# Substitutions in a minibinder against a HIT domain protein

The binder covered an exposed strand of its target, a HIT domain-containing protein from Lentisphaerota, together with the neighboring helical surface and loops. The first strand of the 64-residue binder paired with the target strand through backbone hydrogen bonds, and its helix lay alongside.

Target sequence: MDNCVFCRIIAGGLPSDKVYEDDLVVAFLDIAPLCKGHSLIVPKEHHNSLTTLPPVFSARMMEVAPKLGVALMRAVGGDGFNLLLSNGACAGQVVPHVHLHVIPRRNDDGVRLPAKTTPYDNPEEKADILSKTKARLNA

Starting binder: NYDDFELFIDIKEISDGKFRAKVYLRNKKKELELEFEGDIEKIAMVLYMVFAYIIKNKLYKFFQ

The two are predicted to dock like this:
Amino acid sequence: MDNCVFCRIIAGGLPSDKVYEDDLVVAFLDIAPLCKGHSLIVPKEHHNSLTTLPPVFSARMMEVAPKLGVALMRAVGGDGFNLLLSNGACAGQVVPHVHLHVIPRRNDDGVRLPAKTTPYDNPEEKADILSKTKARLNA
Amino acid sequence: NYDDFELFIDIKEISDGKFRAKVYLRNKKKELELEFEGDIEKIAMVLYMVFAYIIKNKLYKFFQ
Repeated sequence: MDNCVFCRIIAGGLPSDKVYEDDLVVAFLDIAPLCKGHSLIVPKEHHNSLTTLPPVFSARMMEVAPKLGVALMRAVGGDGFNLLLSNGACAGQVVPHVHLHVIPRRNDDGVRLPAKTTPYDNPEEKADILSKTKARLNA
Repeated sequence: NYDDFELFIDIKEISDGKFRAKVYLRNKKKELELEFEGDIEKIAMVLYMVFAYIIKNKLYKFFQ
């Protein structure tokens, strides 16, 4: 995809600081990291949504993600890591090519993830959402 | 949009080589939370199962 920044990185048309690469995925440092070592795991085939991505790619991404997370955590002297996938623009996906964030974390890094919770307005709203969801799942 | 969702996983090392993972999966209709502990191999296996669940639920949407 000529206008996809991740496709251009995969094809060698844009530079990246790669930390891992195999036949299905590539991982590289985020250019605007939330925390030091913040990386992206990207499948080498262009799909906007995880729901259209062939399972062989998502399987490889999940195989790599925890190992990369530990490696990055160790490299920065961290205490843990986050994995974040935002699927769809409403969920915060800015680049429309599936990618998984790997974010090394330190207990004192001051970064707040995930976002603030949103309570239901009242019990009736919750009950209504539940009822409608069950109906659609059973249809 | 029914396809929009966020997967967030918080992984903390609680002792050398042992981790606690908290998994949050959210969309407009569903919220899934789970917590487990294990080595990195167990974390990888469970994450694979979470992604398989996401794929399976995509198929159910065609019947809505």

Every structure and binding effect described here was predicted by computation, not measured. Each trial was built on and compared with the template, the best design up to that point. Substitutions always refer to the binder.

## Trial 1: I9S + F19L + Y48H

Binder I9 paired with and packed against target L83, F19 rested on target V70 and M73, and Y48 touched target A59. Compared with the template, the variant showed a predicted loss of affinity. It could not be placed reliably on the target. Reduced hydrophobic contact was a plausible cause, although no single substitution could be blamed.

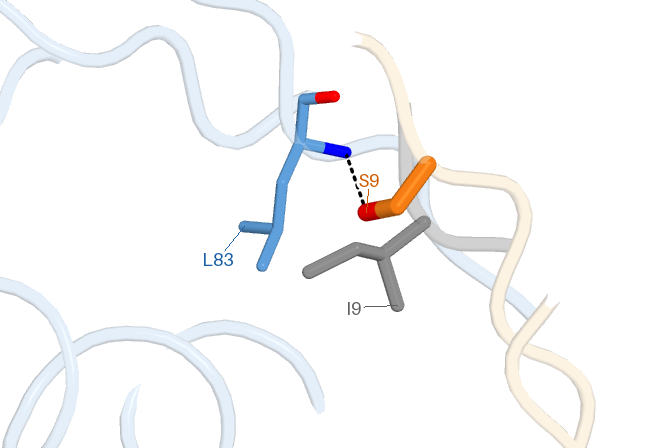
I9S beside target L83, with the old side chain in gray, the new one in orange and target residues in blue. Dashes in these pictures mark polar contacts in a single prediction; the description keeps to bonds found in a majority of the models.

## Trial 2: F5L

Binder F5 packed against target L50, L85 and N87 and made a backbone hydrogen bond with N87. F5L made predicted binding weaker. Leucine kept the hydrogen bond but lost the packing, and binder E13 lost contact with target M73. The smaller side chain probably could not fill the space occupied by the ring.

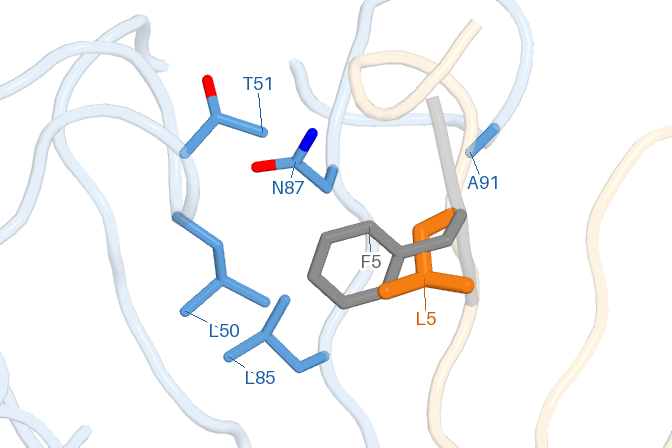
F5L among target L50, T51, L85, N87 and A91.

## Trial 3: I11D + E13R + K29R + I40H

Binder I11 packed against target F81 and L83, and I40 against target P66 and V70. Binder E13 formed a salt bridge with target R74, while K29 lay near the like charge of target R136. The resulting variant was predicted to be a much looser binder than the template. Its position was uncertain. Polar groups on hydrophobic patches and an arginine facing R74 were all likely liabilities.

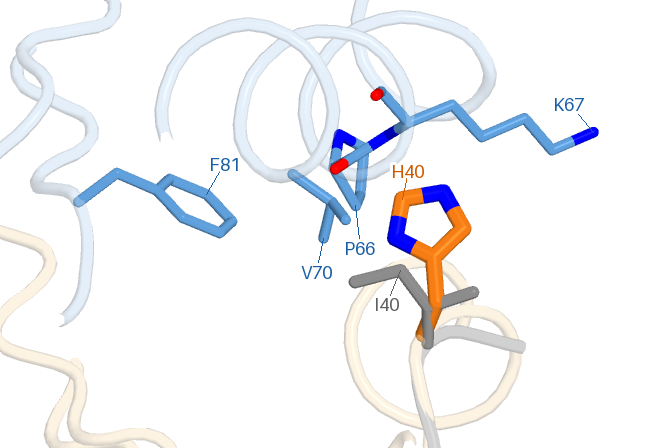
I40H near target P66, K67, V70 and F81, with the variant overlaid on the earlier pose.

## Trial 4: L7A + F8Y + D16N

Binder L7 paired with target L85, F8 packed against target N82, L84, L113 and P114, and D16 grazed target R74. Relative to the template, computed affinity fell. No dependable complex emerged to explain why, though alanine favors strands less than leucine does, and a tyrosine hydroxyl can be costly to bury.

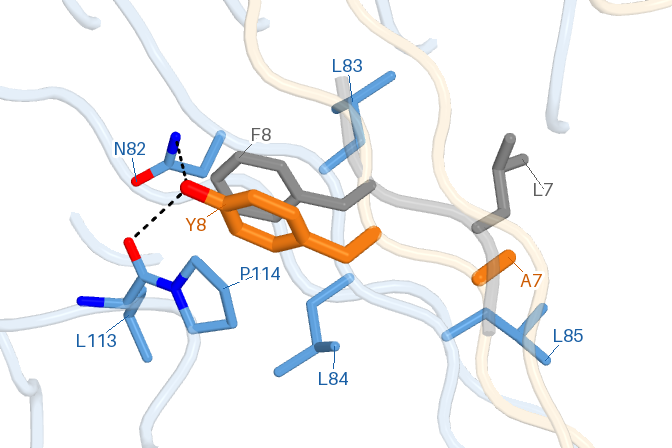
L7A and F8Y near target N82, L83, L84, L85, L113 and P114.

## Trial 5: F5Y

This substitution added a hydroxyl to the binder ring that touched target L50, L85 and N87. F5Y weakened predicted binding. Tyrosine kept its contacts with L50 and N87 but lost L85, and new contacts from binder I55 to target L50 and binder F62 to target R136 did not compensate. Together with F5L, this suggested a site suited to a large, wholly nonpolar ring.

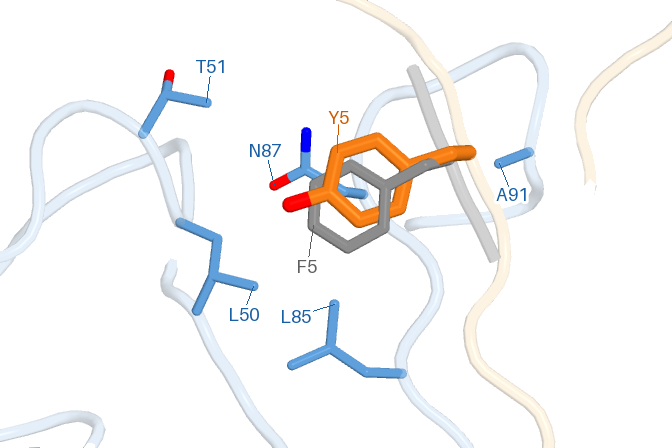
F5Y among target L50, T51, L85, N87 and A91.

## Trial 6: F5M + I9K + G17P

Binder F5 and I9 both packed against the target strand, at L85 and L83 respectively, whereas G17 lay in a loop without lasting contact. The variant was expected to bind far more loosely than the template. Its binding mode was unresolved. Losing the ring, placing a charge against L83 and stiffening the loop could each have contributed.

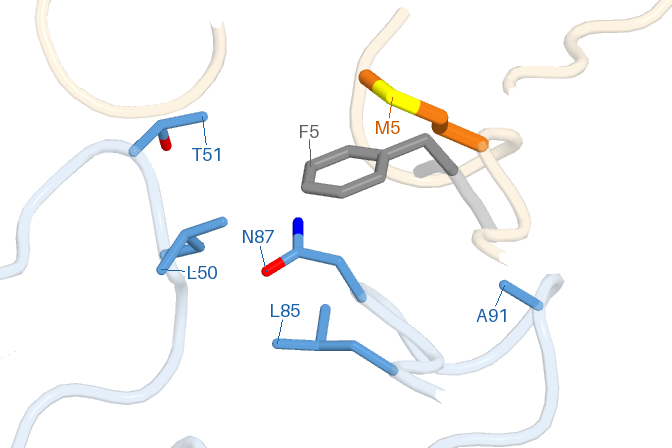
F5M near target L50, T51, L85, N87 and A91, with the variant overlaid on the earlier pose.

## Trial 7: L7K + K12N + K29E

Binder L7 made a backbone hydrogen bond with target L85, K12 brushed target D79 and G80, and K29 lay near target R136. Against the template, the variant showed a large predicted loss of affinity. No convincing placement was found. Glutamate might have relieved repulsion from R136, but any benefit was apparently outweighed, perhaps by the charge introduced at position 7.

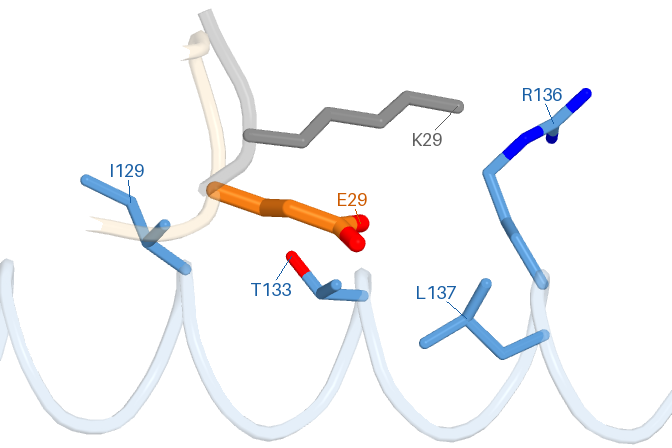
K29E near target I129, T133, R136 and L137, with the variant overlaid on the earlier pose.

## Trial 8: F5Y + E41Q + F51L

Besides the ring of F5, next to target L85, this trial altered two residues in the binder helix: E41, which grazed target K67, and F51, which packed against target L50, S58 and M62. The substitutions made modelled binding weaker. The complex was poorly defined. F5Y had been unfavorable alone, so the other two could not be judged.

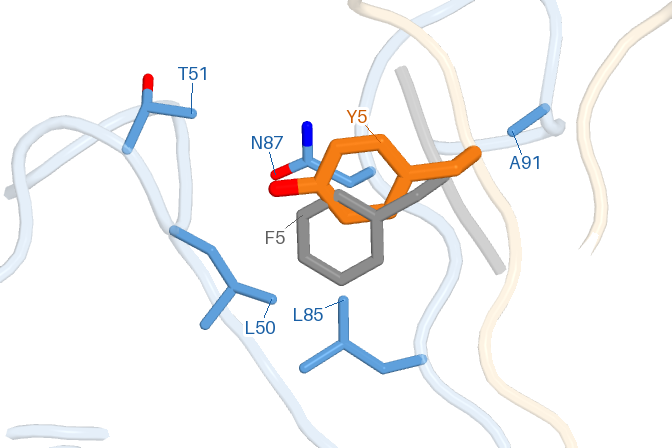
F5Y beside target L50, T51, L85, N87 and A91.

## Trial 9: E6W + L7R + L47F + F51M

Binder E6 touched target L84, L7 paired with target L85, and L47 and F51 both packed against target M62. The result was predicted to be a far looser binder than the template. It had no trustworthy docked structure. As with L7K, a positive charge had entered the pairing strand, though the added bulk at positions 6 and 47 was also suspect.

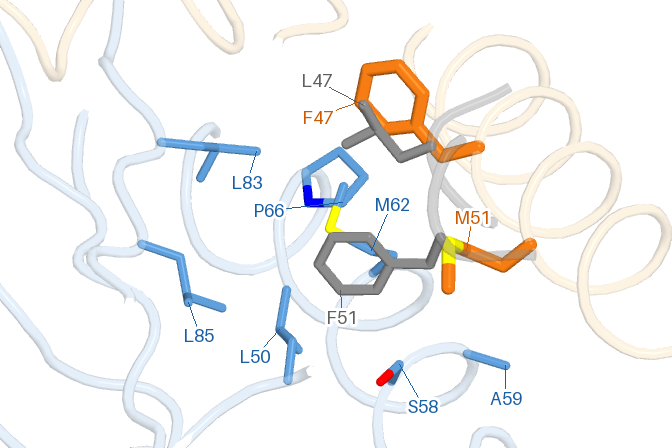
L47F and F51M near target L50, S58, A59, M62, P66, L83 and L85.

## Trial 10: Y2F + F8A + F19I + L47M

Binder Y2 had no persistent contact. F8 lay against target N82, L84, L113 and P114, F19 against target V70 and M73, and L47 against target M62. Computed affinity dropped sharply relative to the template. The variant's placement was doubtful, possibly because two aromatic contacts had been removed at once.

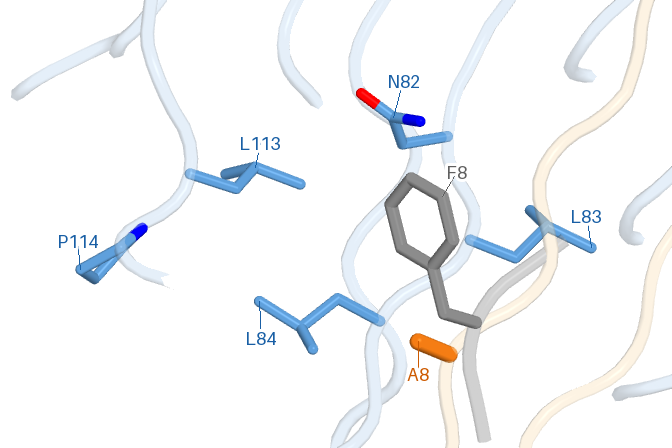
F8A near target N82, L83, L84, L113 and P114.

## Trial 11: A44T

A44, in the binder helix, only just reached target M62 and P66. A44T made predicted binding stronger and was carried into the template. Threonine itself touched target M62, E63 and P66 only lightly, but binder L47 gained contact with P66 and binder Y48 with M62. The benefit may therefore have come from closer seating of the helix.

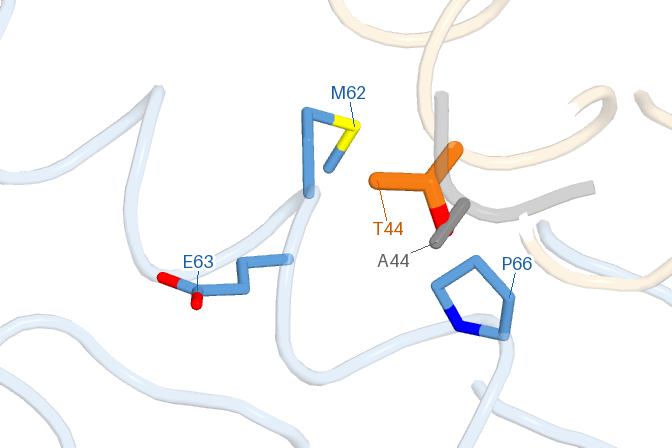
A44T facing target M62, E63 and P66.

## Trial 12: E6Q + D16E + F51M

In the new template, binder E6 packed against target L84, D16 formed a salt bridge with target R74, and F51 touched target L50, S58 and M62. The variant was predicted to be a tighter binder and became the template.

Q6 kept the L84 contact and added a hydrogen bond to target S86, M51 retained its predecessor's partners, and E16 lost the salt bridge. The new hydrogen bond offered a plausible explanation, but E6Q was not tested alone. F51M had also appeared in trial 9, showing how little a combined result says about one member.

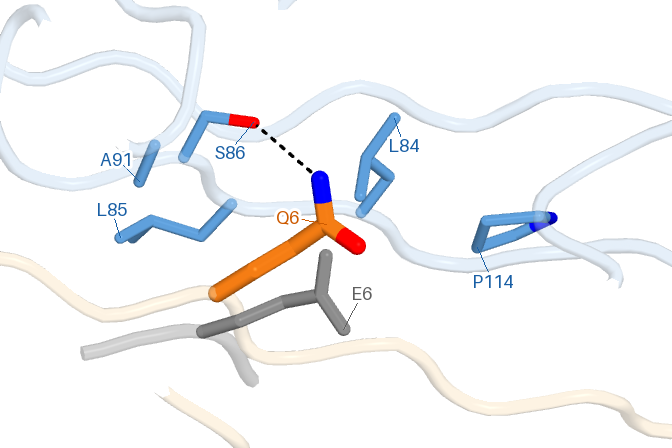
E6Q near target L84, L85, S86, A91 and P114.

## Trial 13: F8M

Binder F8 spanned target N82, L84, L113 and P114. Compared with the template, F8M showed a predicted loss of affinity. Methionine held only L84 and L113. Binder I9 gained contact with target M62, and binder E41 a salt bridge with target K67, yet these did not make up the difference. The broad ring apparently covered this patch better than a flexible chain.

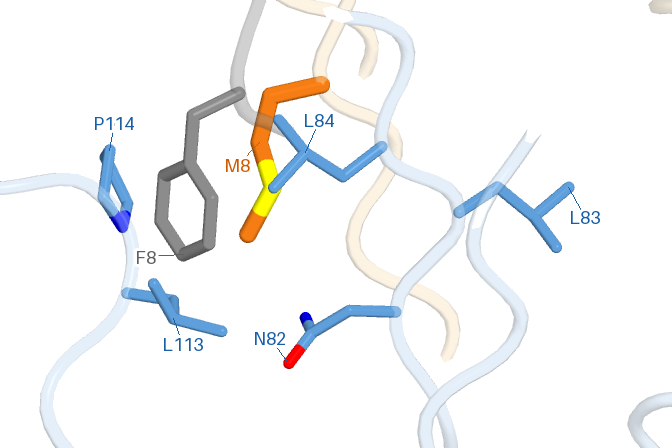
F8M near target N82, L83, L84, L113 and P114.

## Trial 14: E13M + F19N + Y48F

Binder E13 touched target M73, paired with D79 and formed a salt bridge with R74. Binder F19 packed against target V70 and M73, and Y48 against target A59, M62 and E63. The substitutions made expected binding weaker. F48 preserved its contacts, but M13 lost the salt bridge and N19 no longer held the target, making those two the likelier causes.

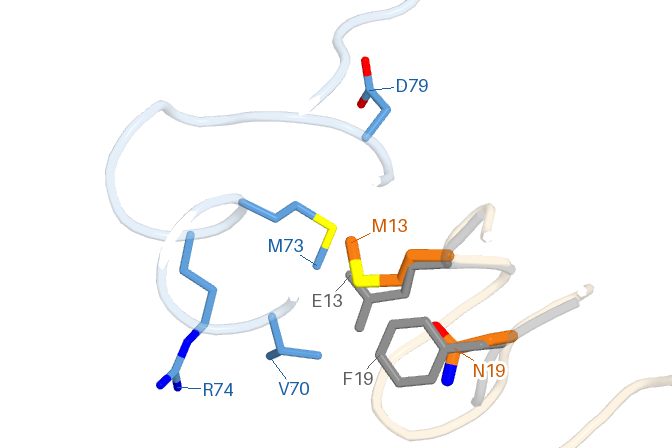
E13M and F19N near target V70, M73, R74 and D79.

## Trial 15: I11V

Binder I11 paired with target F81 and packed against both F81 and L83. The valine variant was predicted to bind about as tightly as the template, which was left unchanged. V11 lost L83 but kept both interactions with F81, suggesting that a smaller, branched hydrophobic residue was sufficient.

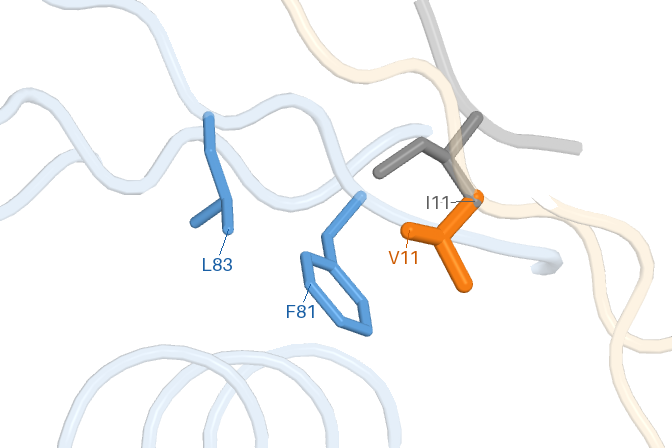
I11V beside target F81 and L83.

## Trial 16: L32F

L32, in the binder's third strand, had no sustained contact with the target. L32F showed essentially no change in computed affinity and was not retained. Binder K28 gained contact with target C90, but the new ring found no steady partner, which probably explained the indifference.

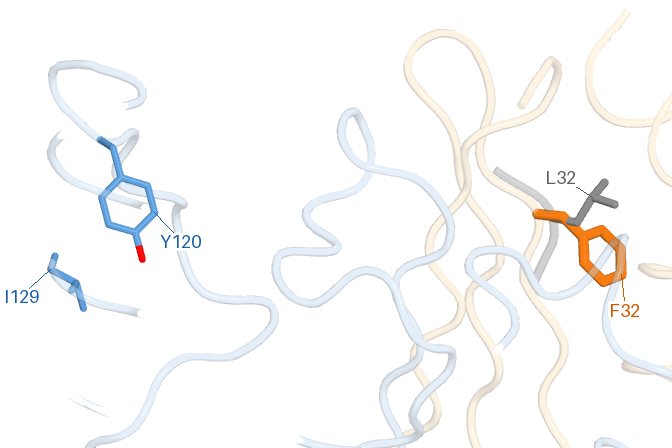
L32F with target Y120 and I129.

## Trial 17: I11V + G17D + Y48S + K56A

Binder I11 packed against target F81 and L83, G17 grazed target R74, Y48 lay on target A59, M62 and E63, and K56 had no lasting contact. The substitutions made predicted binding stronger, and all four were kept.

D17 formed a salt bridge with target R74, while V11 again gave up L83, S48 made only light contact and A56 remained free. Binder D3 gained packing against target T51 and binder T44 against target P66, whereas binder M51 lost target L50. Since I11V alone had been neutral, the salt bridge was an attractive, though unisolated, explanation.

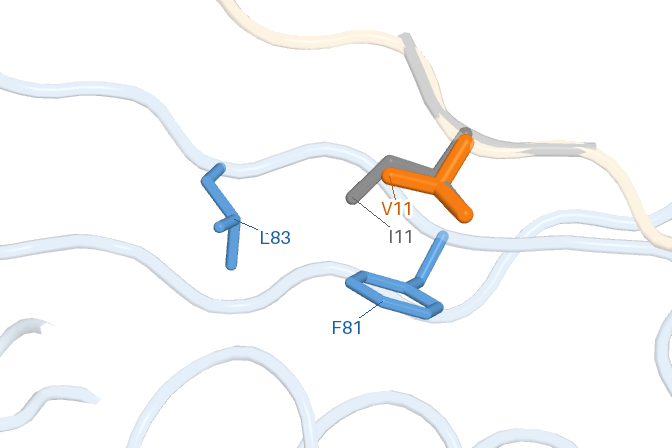
I11V next to target F81 and L83.

## The final design

The best design carried E6Q + I11V + D16E + G17D + A44T + Y48S + F51M + K56A. It was predicted to bind far better than the starting design, with a confidently modelled interface.

Final binder: NYDDFQLFIDVKEISEDKFRAKVYLRNKKKELELEFEGDIEKITMVLSMVMAYIIANKLYKFFQ

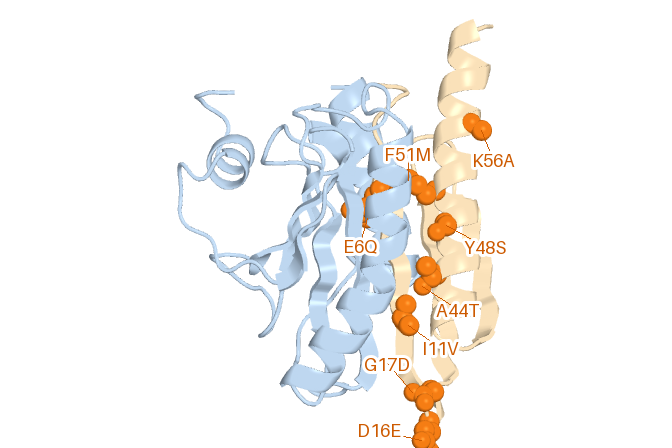
The final complex, with the target in pale blue, the binder in pale orange and side chains differing from the start as orange spheres.

## What the target wanted

The predictions favored a binder strand paired, through positions 5, 7, 9, 11 and 13, with target N87, L85, L83, F81 and D79. Phenylalanine was preferred at binder position 5, against target L50 and L85, and at position 8, against target L84, L113 and P114. The best designs kept hydrophobic residues at 7, 9 and 11, with valine sufficient at 11, and a glutamine at 6 that hydrogen-bonded to target S86.

On the helical surface, the favored design placed binder F19 on target V70 and M73, I40 and T44 on target P66, and L47 and M51 on target M62. A large ring was dispensable at 48 and 51. Acidic binder residues at 13 and 17 met target R74, and E41 met target K67.

The predictions argued against replacing either phenylalanine of the pairing strand. Less firmly, because the evidence came from combined substitutions, they also disfavored charges at binder positions 7, 9 and 11, smaller side chains at 19, and loss of the acid at 13.